# Side-chain changes in a minibinder for the BglII control element

The target was the BglII control element from the Bacillus subtilis group.

Target sequence: MDIRERFGKTVSSIRRKQNLSQEKLAEISKLDRTYIGGVERGERNLSLLNIERLSNALQMEISEVFRLMEGDTHNED

Starting minibinder sequence: SDEEEERIRAPLRFLYELLEYLYQEIRRFDEAIAAAERRGAPAETVAELRRQKRILRKLVAYALERRGEYEEELERERRS

In silico complex, binder last:
């Protein structure tokens, strides 16, 4: 398992459940829209600062985001 | 059953990988703090690095706790 890919899928899932576009998430988190897309596809190295910004923008504790990653129900093989 | 064991083993594998990543990040922050202190960096710079290291340590504590819980669950499943 690639932790970057799992984080990206989790961020995408949470963002979509909140009805946020990638552009809106980028605006809230003060990150580039292109960077958000790369994160969600698992293509970007993660910095703790950026993980913190994304979690805050999604109104979640970092630990809650990681809990969703561990309980991942990606049953689509 | 193998299916029930896999349901436990999948998150357990994730937690082992997460811990490996977190410890690697902590080492990087330890090195960054040491370098900043050697060059006399502003106190604010070192404090921010230490704050980020504290977040990583909290995530380690979380991951260790969850890993222990899954390891206990796996042991119970194998005994049944």
């Amino acid at each position: 398992m690639d932790i970057r890919e799992r984080f990206g899928k989790t961020v995408s899932s949470i963002r979509r459940k909140q009805n946020l576009s990638q552009e809106k998430l980028a605006e809230i988190s003060k990150l580039d829209r292109t960077y958000i897309g790369g994160v969600e596809r698992g293509e970007r190295n993660l910095s703790l600062l950026n993980i913190e910004r994304l979690s805050n923008a999604l109104q979640m504790e970092i630990s809650e985001v990681f809990r969703l990653m561990e309980g991942d129900t990606h049953n689509e093989d | 059953s193998d299916e029930e064991e896999e349901r436990i083993r999948a998150p357990l594998r994730f937690l082992y990988e997460l811990l490996e990543y977190l410890y690697q990040e902590i080492r990087r922050f330890d090195e960054a703090i040491a370098a900043a202190e050697r060059r006399g960096a502003p106190a604010e710079t070192v404090a921010e690095l230490r704050r980020q290291k504290r977040i990583l340590r909290k995530l380690v504590a979380y991951a260790l706790e969850r890993r222990g819980e899954y390891e206990e669950e796996l042991e119970r499943e194998r005994r049944s």

All structures and binding outcomes here were computed, and none has been checked by experiment.

## The contact with target Leu48

The first variant, p.Gln52His in the binder's helix 2, was predicted to bind more tightly than the starting design and became the running best. Histidine lay against target Leu48, just as glutamine had. An unfavorable approach between binder Arg66 and target Arg67 disappeared elsewhere, but the local contacts did not explain the gain.

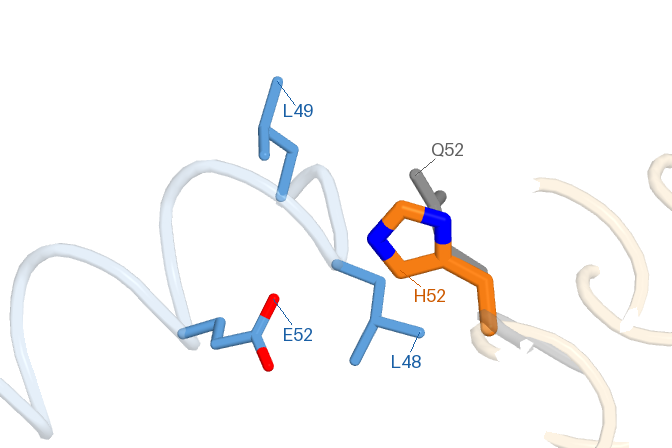
The p.Gln52His site, with the old side chain in gray, the new one in orange, and target Leu48, Leu49 and Glu52 in blue. Dashes in these pictures mark polar contacts in a single prediction; some don't hold up in repeat predictions, and the text doesn't count them.

## Around target Arg67 and Glu70

With p.Phe14Ala in helix 1, predicted binding was far weaker. The phenylalanine had rested on target Arg6, Met69, Glu70 and Thr73, and without it the binder could not be placed reliably. A methyl group probably left too much of that surface uncovered.

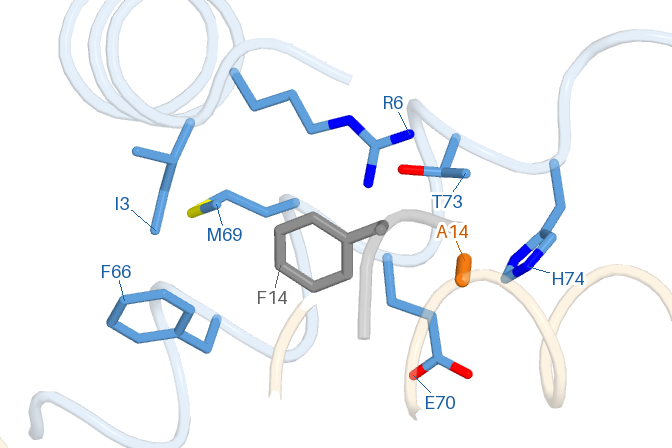
The p.Phe14Ala site among target residues including Arg6, Met69, Glu70 and Thr73.

Next door, p.Leu15Tyr ranked lower than the running best. Leucine had made no consistent contact with the target, and the variant's binding position was uncertain, so the cause remained unclear.

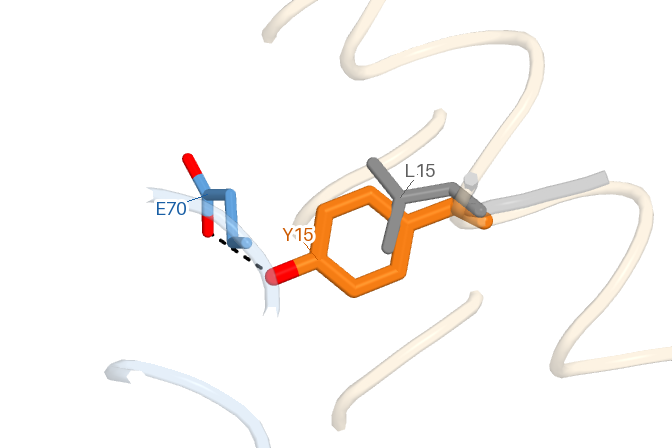
The p.Leu15Tyr site beside target Glu70.

In helix 2, p.Tyr62Phe was predicted to diminish binding. The ring stayed against target Arg67, but the hydrogen bond to target Glu70 went with the hydroxyl. Binder Arg66 also pressed against the similarly charged target Arg67, and binder Pro11 left target Thr73. Any of these changes may have contributed.

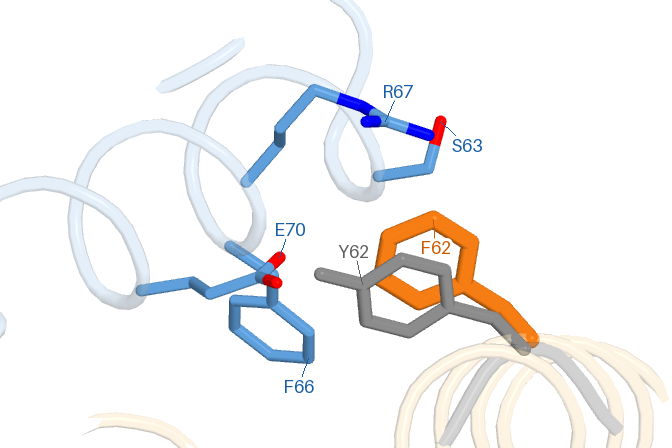
The p.Tyr62Phe site with target Ser63, Phe66, Arg67 and Glu70.

One turn along, p.Arg66Met ranked far lower. Arginine had formed a salt bridge with target Glu70, and the methionine variant gave no trustworthy model of the complex. A long but neutral side chain apparently could not stand in for the charge.

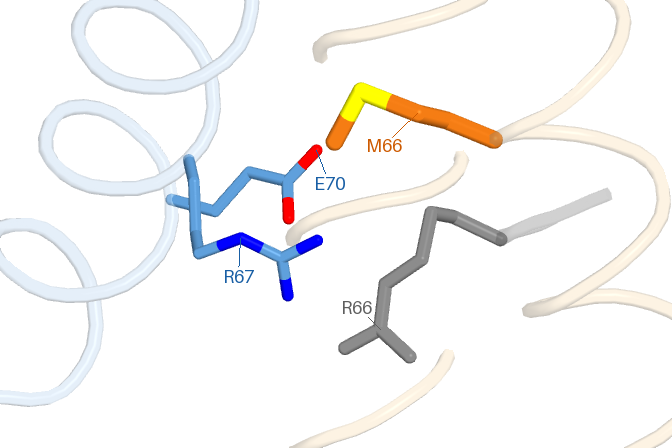
The p.Arg66Met site facing target Arg67 and Glu70.

## The target's N-terminus and Leu46 loop

The helix 1 mutation p.Tyr21Phe made predicted binding far stronger and was carried forward. Tyrosine had touched target Ile3 and hydrogen-bonded to the backbone of target Leu46, whereas phenylalanine settled against target Leu46, Ser47 and Ile51. Binder Phe14 now reached target Ile3, while binder Glu17 and Glu25 gained hydrogen bonds to the target backbone at Ile3 and Leu48, respectively. Shedding the hydroxyl may have let the ring occupy a more hydrophobic spot and seated the whole helix better.

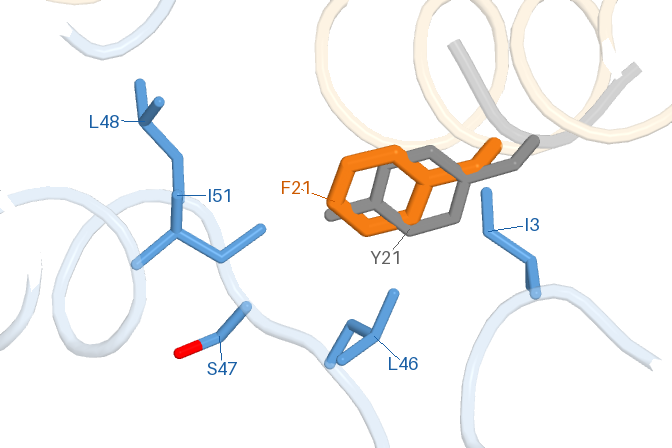
The p.Tyr21Phe site with target Ile3, Leu46, Ser47, Leu48 and Ile51.

On that background, p.Glu17Leu was predicted to bind more weakly. Leucine gave up the hydrogen bond to the target's Ile3 backbone and only grazed its first three residues, seemingly a poor exchange. Binder Phe21 also traded target Ser47 for Ile3, which binder Phe14 no longer touched.

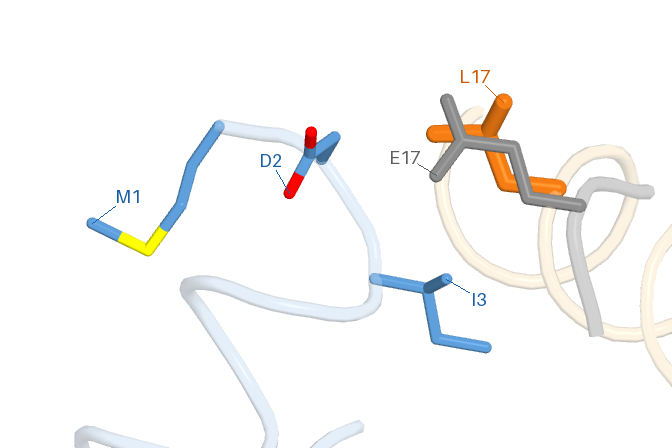
The p.Glu17Leu site near target Met1, Asp2 and Ile3.

## The target helix from Ser63 to Glu70

Tried again with binder Phe21 in place, p.Tyr62Phe ranked higher and joined the running best. It brought the same apparent costs as before, including the lost hydrogen bond to target Glu70, but now the ring lay across target Ser63 and Phe66 as well as Arg67. The mutation at binder position 21 had plausibly adjusted the fit enough for broader packing to outweigh those costs.

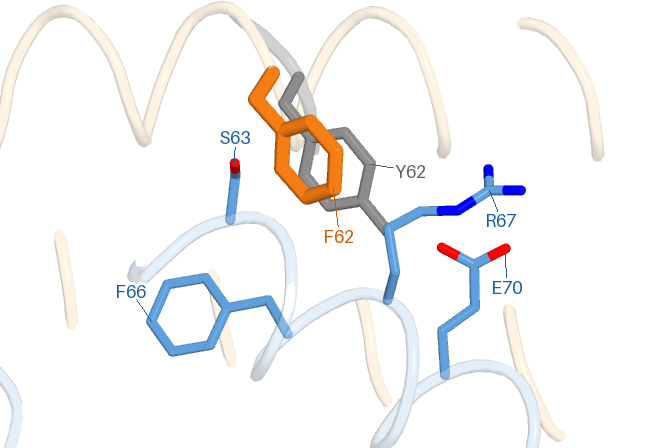
The p.Tyr62Phe site alongside target Ser63, Phe66, Arg67 and Glu70.

A repeat of p.Leu15Tyr left predicted binding essentially unchanged and was not kept. Where leucine had only brushed target Glu70, tyrosine leaned on it and made a hydrogen bond. The added contacts brought no evident benefit.

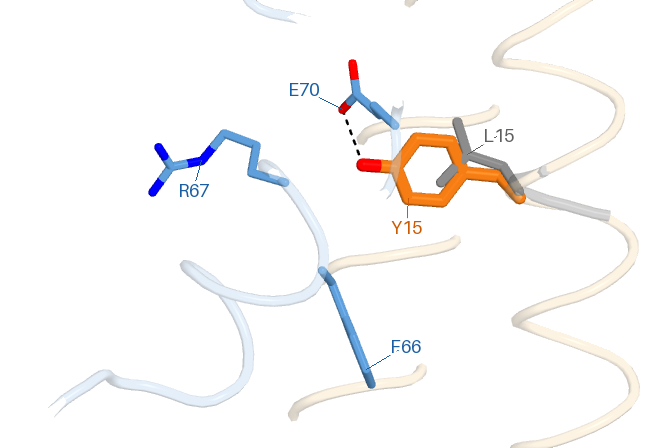
The p.Leu15Tyr site with target Phe66, Arg67 and Glu70.

## The surface spanning target Leu48 and Ile3

In helix 2, p.Leu56Met was predicted to diminish binding sharply. Leucine had sat against target Leu48, and with methionine no dependable binding arrangement emerged. This contact may need leucine's branched, less flexible shape as well as its hydrophobicity.

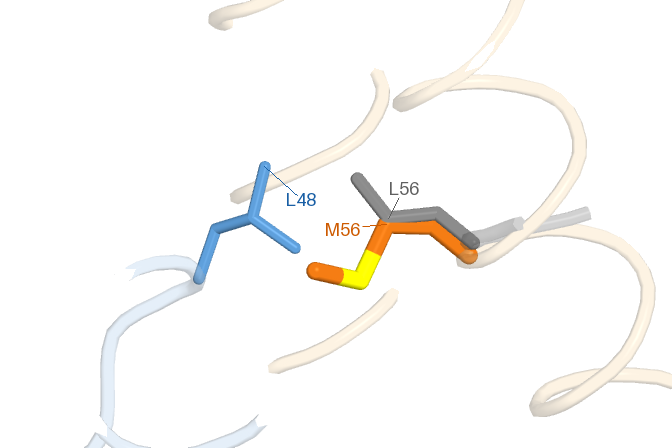
The p.Leu56Met site opposite target Leu48.

The variant p.Phe21Ile ranked far below the running best. Isoleucine touched target Ile3 and Leu46 but missed Ser47 and Ile51. Binder Glu25 picked up target Ser47, while binder His52 lost a hydrogen bond to target Glu52. The shorter, beta-branched side chain probably could not fill the space the ring had occupied.

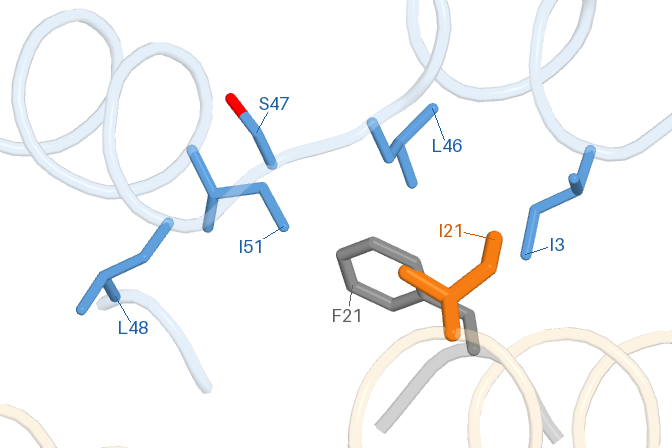
The p.Phe21Ile site amid target Ile3, Leu46, Ser47, Leu48 and Ile51.

When p.Glu17Leu was retried, predicted binding was again weaker. This time glutamate had only skimmed target Asp2 and Ile3, leucine skimmed Ile3 alone, and binder Pro11 regained target Thr73. These contacts did not account for the drop, though a polar residue may simply suit the edge of the interface.

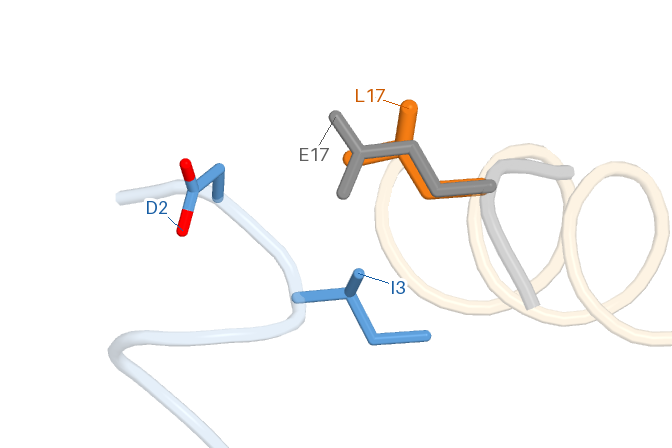
The p.Glu17Leu site next to target Asp2 and Ile3.

## Target Glu70 and its neighbors

With p.Arg66Phe, the binder was predicted to bind far more weakly. Arginine had paired with target Glu70 while lying against target Arg67, and the variant could not be positioned with confidence. As with methionine, the salt bridge seemed to matter more than any relief from the nearby positive charge.

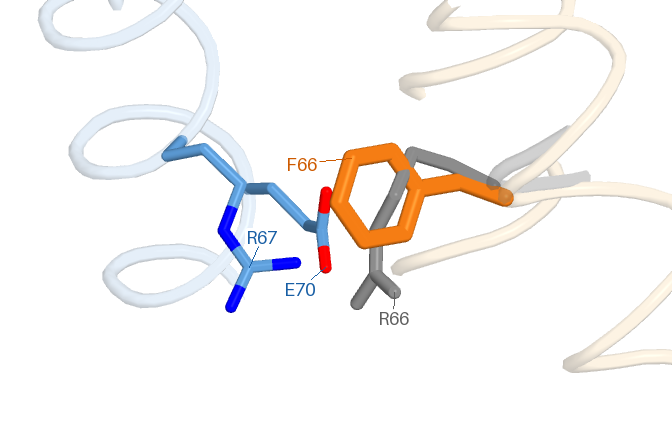
The p.Arg66Phe variant laid onto the earlier design's pose, with target Arg67 and Glu70.

Farther along helix 2, p.Tyr70Arg was predicted to boost binding and was retained. Tyrosine's packing and hydrogen bond with target Glu70 gave way to a salt bridge, and binder Leu15 came to rest on the same glutamate. That carboxylate likely favored another positive partner over a neutral hydroxyl.

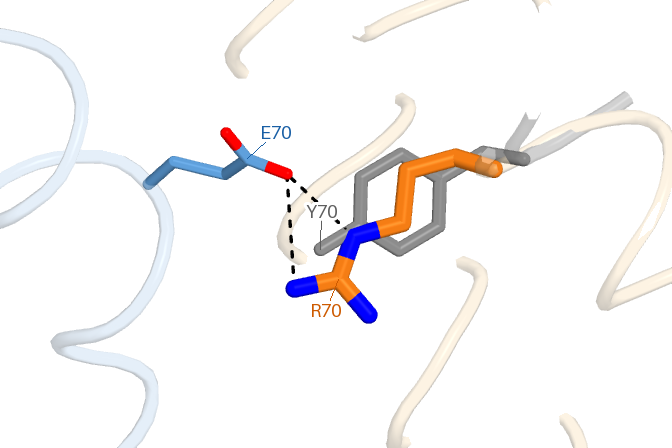
The p.Tyr70Arg site across from target Glu70.

The reversion p.Phe62Tyr ranked about level with the running best, so phenylalanine stayed. Tyrosine kept contact with target Ser63 and hydrogen-bonded to its backbone, but left target Phe66 and Arg67. The new bond and the lost packing may have roughly cancelled.

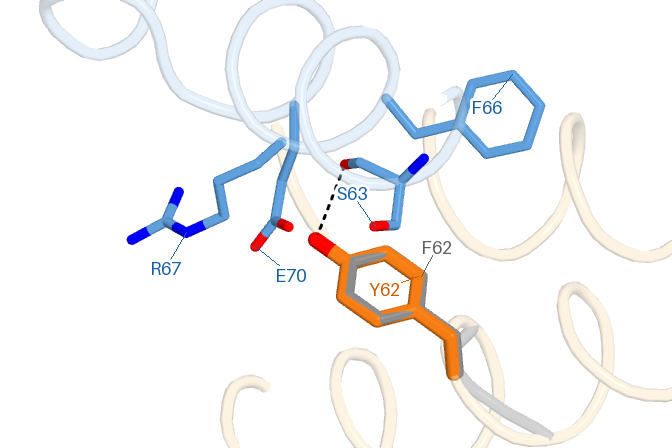
The p.Phe62Tyr site with target Ser63, Phe66, Arg67 and Glu70.

Predicted binding was weaker with p.Arg70Lys. Lysine kept the charge but scarcely reached target Glu70, so the salt bridge was lost. Binder Phe62 also came off target Phe66, while binder Ala10 met target Thr73. Arginine's longer reach and broad guanidinium group probably made the difference.

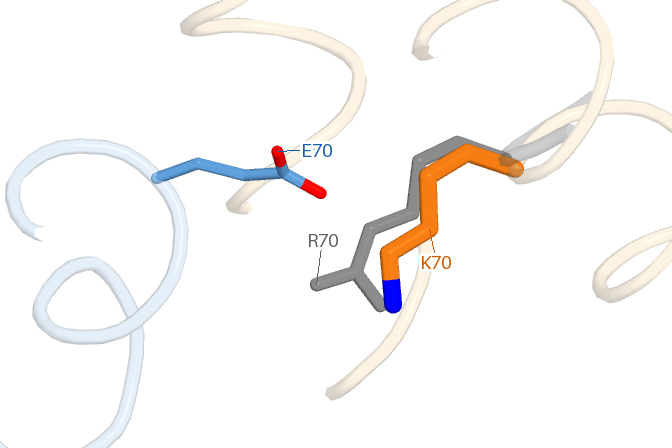
The p.Arg70Lys site and target Glu70.

## The whole interface

The best design combined p.Tyr21Phe, p.Gln52His, p.Tyr62Phe and p.Tyr70Arg. It ranked far higher than the start, and its interface was predicted with confidence.

Final sequence: SDEEEERIRAPLRFLYELLEFLYQEIRRFDEAIAAAERRGAPAETVAELRRHKRILRKLVAFALERRGEREEELERERRS

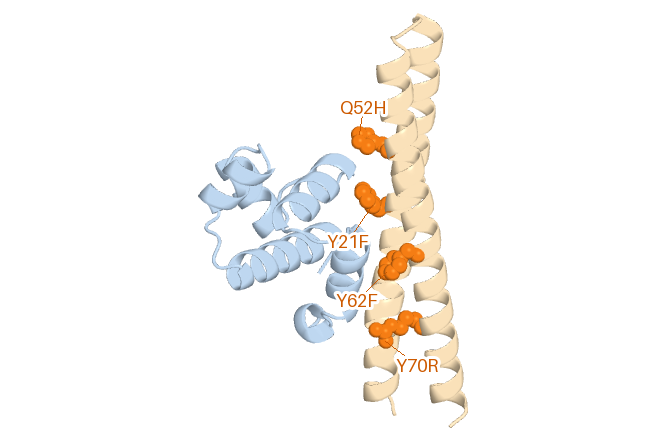
The final complex, with the target in pale blue, the binder in pale orange, and side chains that differ from the start as orange spheres.

The predictions favored a broad hydrophobic contact from both binder helices. On helix 1, Phe14 covered target Ile3, Arg6, Met69 and Glu70, and Phe21 fitted against target Leu46, Ser47 and Ile51. On helix 2, Leu56 and His52 met target Leu48, with the histidine also hydrogen-bonding to target Glu52. Binder position 62 accepted either phenylalanine or tyrosine, the preference depending on the other mutations present. Binder Leu18, Phe29 and Leu59 added packing but were never varied.

Among polar contacts, the predictions favored arginines at binder positions 66 and 70, both paired with target Glu70, and glutamate over leucine at binder position 17. Binder Glu25 bonded to the target's Leu48 backbone and binder Arg51 paired with target Glu52, though neither was tested.

The binder changes to avoid, on these predictions, were shrinking the rings at 14 or 21 to aliphatic side chains, restoring the hydroxyl at 21, and removing the charge at 66. Even the conservative choices of methionine at 56 and lysine at 70 ranked lower, suggesting that shape and reach mattered alongside hydrophobicity and charge.